Nanobody variants against the PpiC domain of SurA

The target is the PpiC domain of the chaperone SurA from Burkholderia thailandensis.

Target sequence: IVQTHVRHILLRVGEGKSESQARQQLIDIRRQIEAGGDFEKFARTYSQDGSASQGGDLGWISPGETVPEFERAMNALQDGQVSNPVRTEYGYHLIQVLG

Starting nanobody, numbered sequentially along the chain: QVQLQESGGGLVQPGGSLRLSCAASGFTFSDYYSSWVRQAPGEGREWVSDINWNGAITFYADSVKGRFTIARDNVKNTLYLLMDSLKSDDTAVYYCAREEPGSRVRRRPKYHWGQGTQVTVSS

Backbone model:
């Protein structure tokens, strides 16, 4: 069983935020992280999942633990890589594999 | 040892108001998202509202938007739901819930639930 250490930023859709607004905001955040920005601070500031207070950290994730769209995107990332926005039933996610 | 205790429910006429409270103990309340969820007779549980750990971000179901307000007091470890302009459709048991970190990515999200408080809207 291979586990993946991963963190994420979630933006929910609704409550005045459209699909395109959520996706665009994550694109902007990803750009800033790739330019040297602090993923943990962006997660604390913007993420709408309970992991936000922990910098988006999900710990070590086992196969089958997350929803399929998230798992597929996570498994396609190299260590340190930040995904494009990923749609799940929860909203849009920015995903980074840490190991 | 995690405990969530709802109060403030009752019988109210249409158009009336209620304030629900949820006392949290046994954990660091300010580390967690908190939610209100309701269950009408014979129905599944329906999400009502969320609030992030510091109170800066709130979310509402369309059915309650503009009428309900979620709030939290991290000094008193208390979650609130202010319900205005109540309708018969709002009749339900209202539950306070603590969302486990990462629940919004998991196949099986985890919550700790309170015991619920009954709200009845009847003319």
């Amino acid at each position: 069983i291979v586990q993946t250490h991963v963190r994420h930023i979630l933006l929910r859709v609704g409550e005045g935020k459209s699909e395109s607004q959520a996706r665009q905001q994550l694109i902007d955040i990803r750009r800033q992280i790739e330019a040297g920005g602090d993923f943990e601070k962006f997660a604390r500031t913007y993420s709408q999942d309970g992991s936000a207070s922990q910098g988006g950290d999900l710990g070590w994730i086992s196969p089958g633990e997350t929803v399929p769209e998230f798992e597929r995107a996570m498994n396609a990332l190299q260590d340190g890589q930040v995904s494009n926005p990923v749609r799940t039933e929860y909203g849009y996610h920015l995903i980074q594999v840490l190991g | 040892q995690v405990q969530l205790q709802e109060s403030g429910g009752g019988l109210v006429q249409p158009g009336g108001s209620l304030r629900l409270s949820c006392a949290a103990s046994g954990f660091t309340f300010s580390d967690y998202y908190s939610s209100w969820v309701r269950q009408a007779p014979g129905e599944g549980r329906e999400w009502v509202s969320d609030i992030n750990w510091n109170g800066a971000i709130t979310f509402y179901a369309d059915s309650v938007k503009g009428r309900f307000t979620i709030a939290r007091d991290n000094v008193k470890n208390t979650l609130y739901l202010l319900m205005d302009s109540l309708k018969s459709d709002d009749t339900a048991v209202y539950y306070c819930a603590r969302e486990e970190p990462g629940s919004r990515v998991r196949r099986r999200p985890k919550y700790h639930w309170g015991q619920g408080t009954q709200v009845t809207v009847s003319s």

All structures and binding effects described here are predicted by computation, and none is measured.

1. What does D50G, in the nanobody's CDR2, do to the starting design? Result: The modelled interaction gets weaker, so the start remains the current lead. Binder Asp50 forms a salt bridge with target Arg12. Glycine cannot supply that charge, which may be why the variant has no reliable placement on the target.

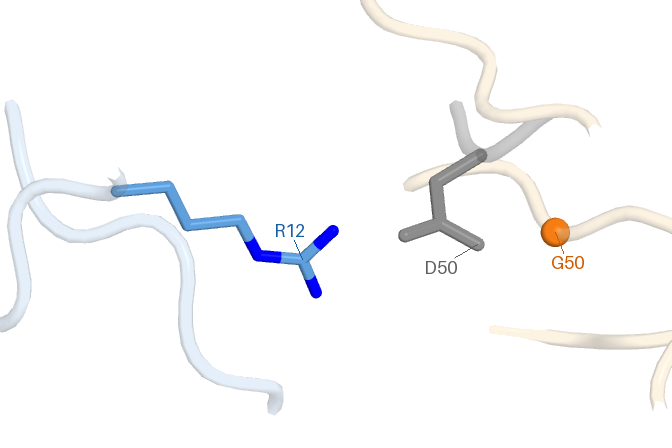
D50G beside target Arg12, with the old side chain in gray, the new residue in orange and the target in blue. In every panel, a dashed line is a polar contact in that particular model; the text follows the consensus of the predictions, so the two can differ.

2. How does G102Y, in CDR3, fare? Result: It is heavily disfavored by the calculation. Binder Gly102 hydrogen-bonds through its backbone to target Asp49, whereas the tyrosine variant yields no trustworthy complex. A bulky ring may suit this stretch of loop poorly.

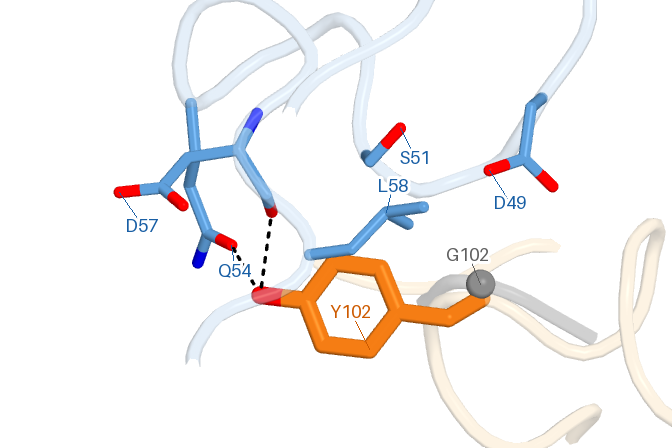
G102Y with target Asp49, Ser51, Gln54, Asp57 and Leu58.

3. What happens when F59E puts an acid in place of a CDR2 ring? Result: The variant underperforms in silico. Binder Phe59 rests against target Arg12, Glu15 and Gln48. The glutamate's contacts are uncertain, but it plausibly gives up that packing and brings negative charge near Glu15.

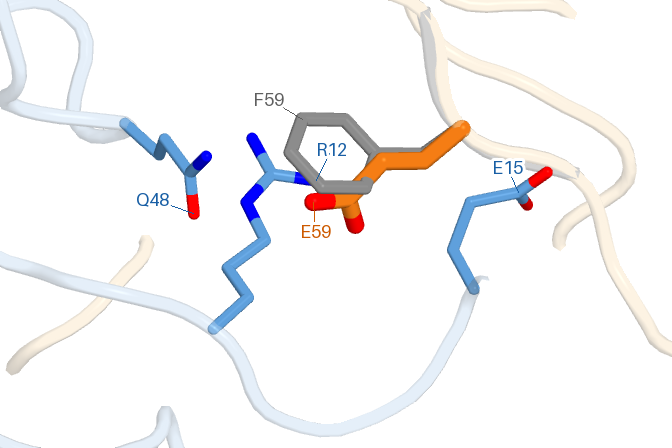
F59E laid onto the earlier design's pose, with target Arg12, Glu15 and Gln48.

4. Does lengthening a CDR1 acid through D31E matter? Result: The calculation rates the two designs about equally, and Asp31 stays. Either residue hydrogen-bonds to target Ser53 through its own backbone, which probably makes side-chain length unimportant here.

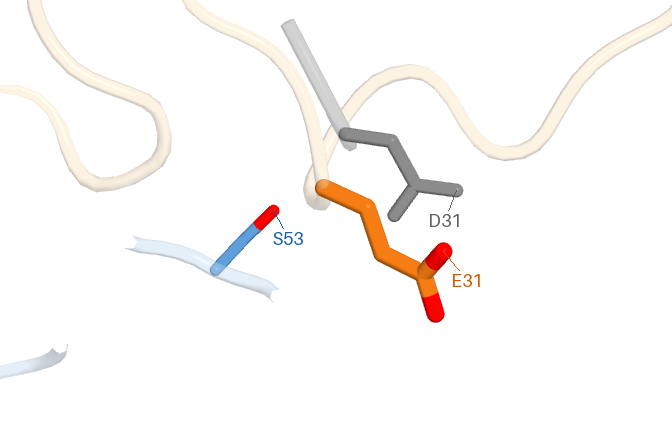
D31E with target Ser53.

5. What does the flexible side chain of G102M do in CDR3? Result: It scores below the current lead. With no dependable model of the complex, the backbone bond from binder position 102 to target Asp49 cannot be confirmed. Methionine costs less than tyrosine, but both suggest a preference for glycine's small size or backbone freedom.

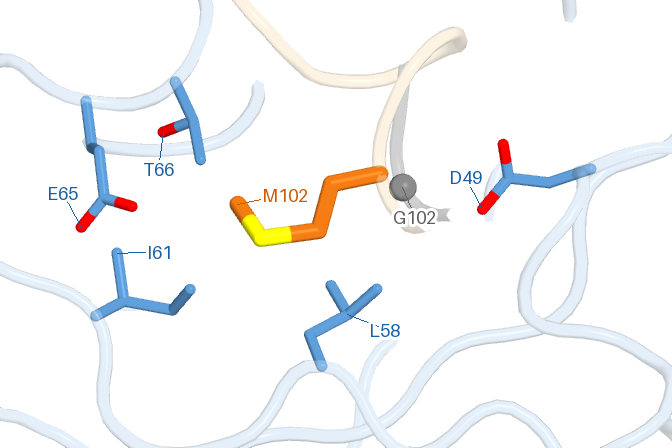
G102M with target Asp49, Leu58, Ile61, Glu65 and Thr66.

6. How does a longer acid in CDR2, D50E, compare? Result: The modelled interaction is essentially unchanged, and Asp50 is retained. Binder Glu50 keeps the salt bridge with target Arg12, suggesting that charge matters more than exact reach.

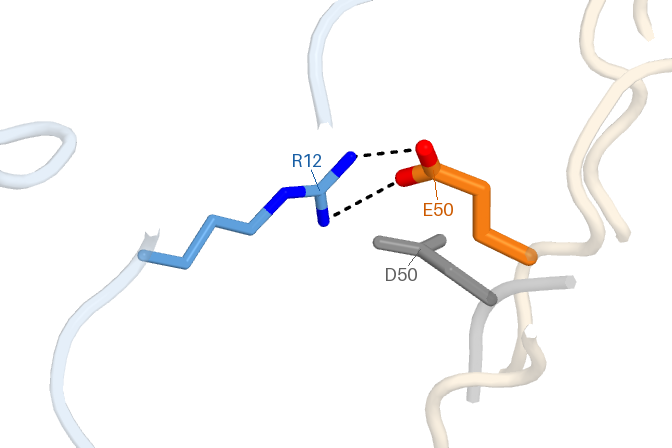
D50E with target Arg12.

7. What comes of adding one carbon in CDR3 with V105I? Result: The replacement is disfavored by the calculation. Binder Val105 nestles among target His8, Leu58, Thr66, Phe70 and His93, and shares a backbone-to-backbone hydrogen bond with Val67. The isoleucine variant cannot be positioned with confidence, perhaps because this pocket has little spare room.

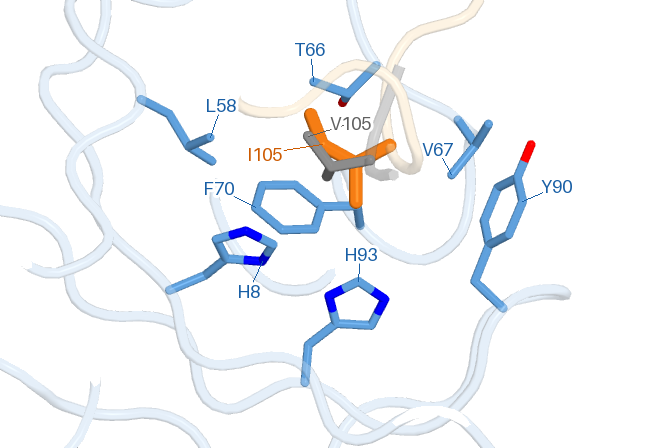
V105I with target His8, Leu58, Thr66, Val67, Phe70, Tyr90 and His93.

8. Does R104K, an exchange of positive side chains in CDR3, make a difference? Result: It scores about level with the current lead, which keeps Arg104. Both residues lie against target Leu10, Arg12, Asp49 and Tyr90 and make a backbone hydrogen bond to Asp49. Both also hold a positive charge close to that of Arg12.

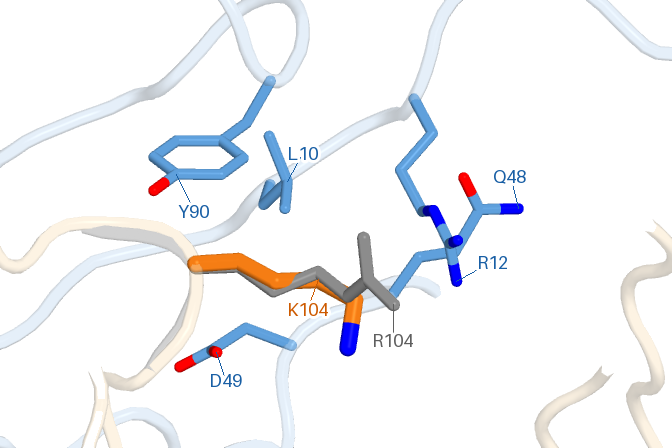
R104K with target Leu10, Arg12, Gln48, Asp49 and Tyr90.

9. What follows when R106S makes a CDR3 residue small and neutral? Result: The variant outperforms in silico and becomes the current lead. Binder Ser106 gives up arginine's salt bridge with target Glu65 but keeps the backbone hydrogen bond to target Tyr90. Binder Arg107 now packs against Glu65, so a small residue may let its neighbor settle closer, outweighing the lost charge pair.

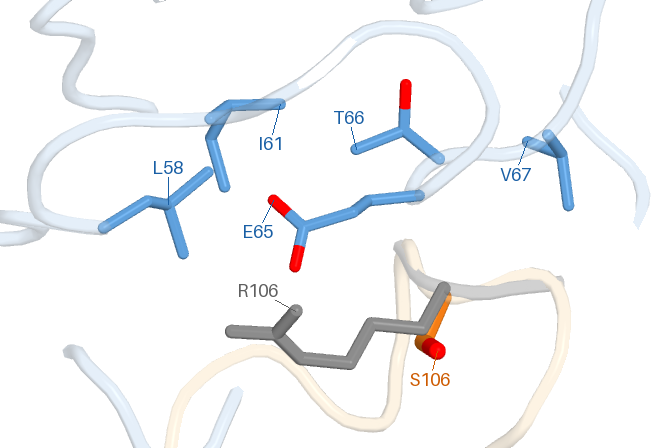
R106S with target Leu58, Ile61, Glu65, Thr66 and Val67.

10. With Ser106 in place, how does G102Y fare? Result: The modelled interaction gets weaker. Binder Tyr102 touches target Leu58, but the backbone bond to target Asp49 disappears. Binder Pro101 also loses contact with target Ser51, and binder Val105 with target His8, suggesting that the ring displaces the surrounding loop.

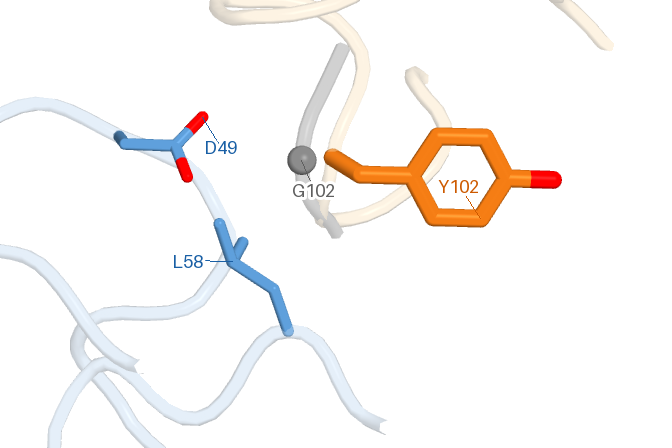
G102Y with target Asp49 and Leu58.

11. What does changing a CDR2 aromatic through W53Y do? Result: It is favored by the calculation and joins R106S in the current lead. Like tryptophan, binder Tyr53 lies against target Ala52 and Ser53, but it adds a hydrogen bond to the backbone of target Arg44. That bond from the hydroxyl is the likely benefit.

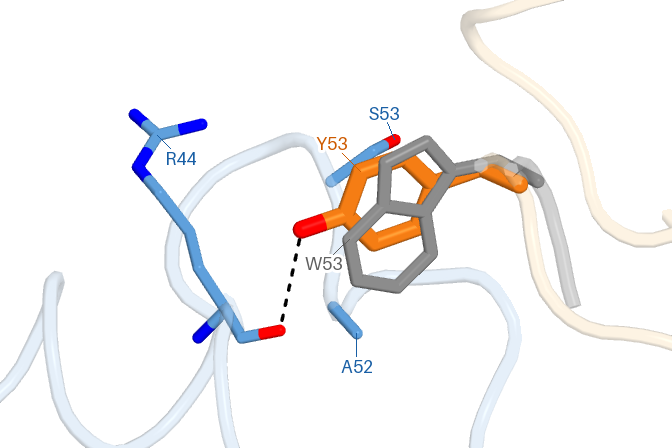
W53Y with target Arg44, Ala52 and Ser53.

12. How does CDR3 respond to the ring introduced by V105Y? Result: The variant scores far below the current lead. No credible bound arrangement emerges to replace valine's pocket contacts and its backbone bond with target Val67. Tyrosine is probably too large for the space.

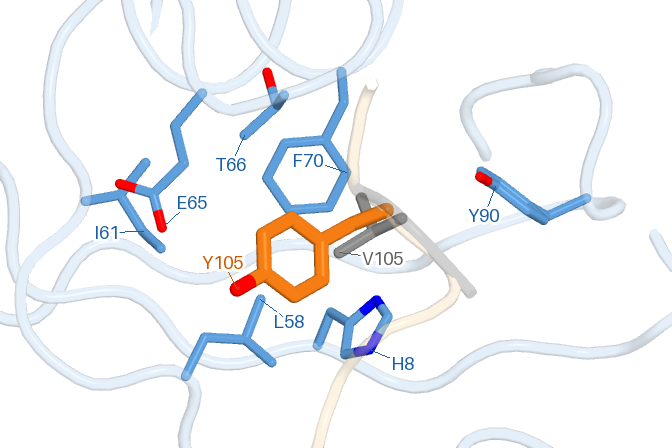
V105Y with target His8, Leu58, Ile61, Glu65, Thr66, Phe70 and Tyr90.

13. What does V105I do in a binder carrying W53Y/R106S? Result: It again underperforms in silico. Binder Ile105 keeps target Leu58, Thr66 and Phe70 and the backbone bond with Val67, but loses His8 and His93. Binder Arg107 also loses its packing against target Val67 and a salt bridge it makes with target Glu71 in the current lead. Even a little extra bulk appears to unseat the loop.

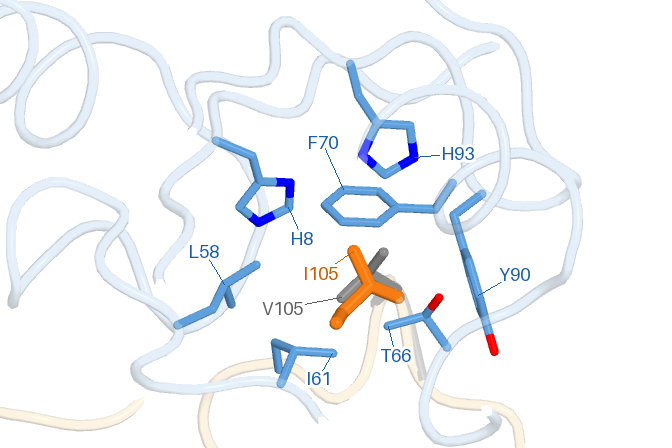
V105I with target His8, Leu58, Ile61, Thr66, Phe70, Tyr90 and His93.

14. What about a hydrophobic replacement in CDR3, S106L? Result: The modelled interaction gets much weaker. Binder Leu106 keeps the backbone bond to target Tyr90 and adds packing against target Glu65, while binder Arg107 loses its packing against target Gly64 and its salt bridge with Glu71. Since serine outscores both leucine and arginine, larger side chains here may interfere with Arg107.

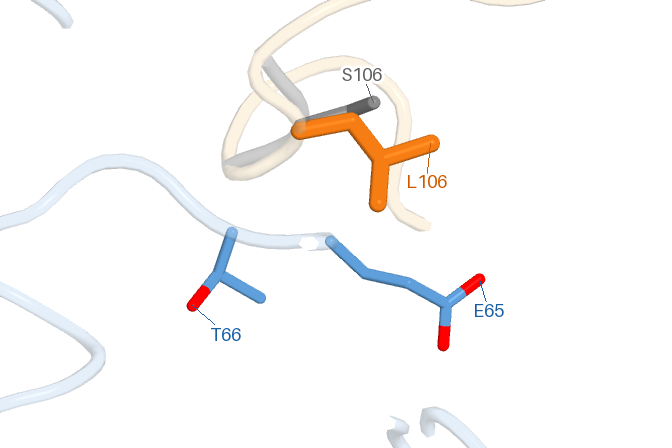
S106L with target Glu65 and Thr66.

15. What is the effect of D50Q, which puts an amide in place of a CDR2 acid? Result: It is disfavored by the calculation by a wide margin. The salt bridge with target Arg12 becomes a hydrogen bond, and binder Arg104 stops packing against Arg12. New contacts from binder Tyr33, Trp47 and Ser103 to target Ala52, Arg12 and Asp49, respectively, do not compensate, nor does separating binder Glu99 from the like-charged Asp49. Together with the glycine and glutamate trials, this points to a need for negative charge.

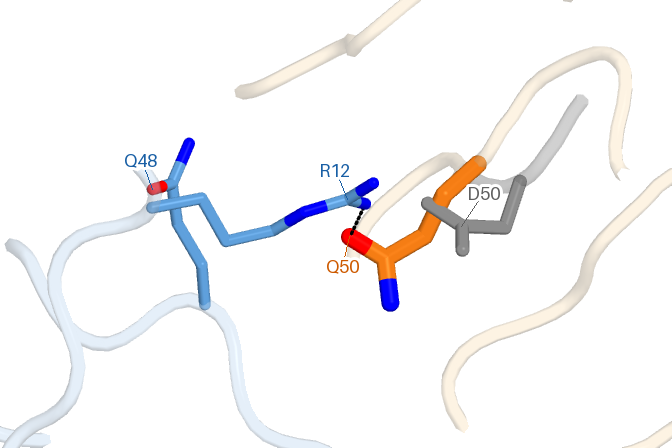
D50Q with target Arg12 and Gln48.

16. What happens when Y33F removes a hydroxyl from CDR1? Result: The variant scores above the current lead and takes its place. Binder Phe33 loses the hydrogen bond to the backbone of target Ser47, keeps its packing against Gln48, Asp49 and Gly50, and adds Ala52. Binder Ile57 and Pro101 gain contacts with target Gln48 and Gly50, respectively, and the backbone of binder Ser103 bonds to Asp49. A closer overall fit may repay the lost bond.

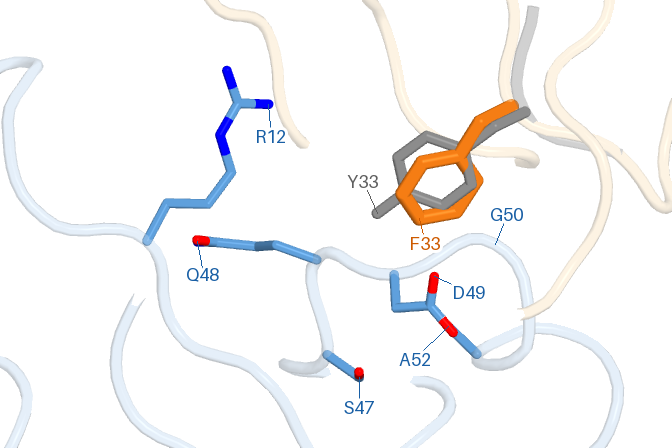
Y33F with target Arg12, Ser47, Gln48, Asp49, Gly50 and Ala52.

The best design in the series carries Y33F/W53Y/R106S. It scores far above the start, and its interface is predicted with confidence.

Final nanobody: QVQLQESGGGLVQPGGSLRLSCAASGFTFSDYFSSWVRQAPGEGREWVSDINYNGAITFYADSVKGRFTIARDNVKNTLYLLMDSLKSDDTAVYYCAREEPGSRVSRRPKYHWGQGTQVTVSS

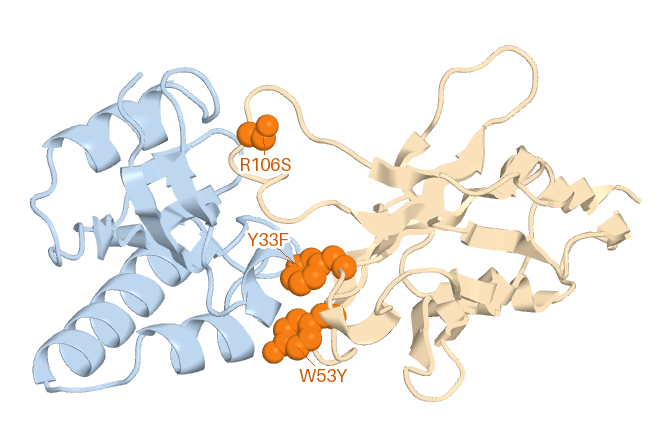
The whole final complex, with the target pale blue, the binder pale orange and side chains that differ from the start as orange spheres.

What, then, does this target want from a binder? The predictions favor a closely fitted CDR3. Val105 fills the pocket formed by target His8, Leu58, Thr66, Phe70 and His93, while the backbones of binder Gly102, Ser103 and Arg104 bond to target Asp49. Lysine serves about as well as arginine at 104. A small serine is preferred at 106, beside binder Arg107, which runs along target Gly64 to Pro68 and pairs with Glu71.

In the other binder loops, the predictions favor either acid at 50 facing target Arg12, phenylalanine for packing at 33 and 59, and tyrosine at 53 to reach the backbone of target Arg44. They disfavor neutralizing position 50, putting glutamate at 59, and adding bulk at 102, 105 or 106, where a new local contact can come at the expense of neighboring ones.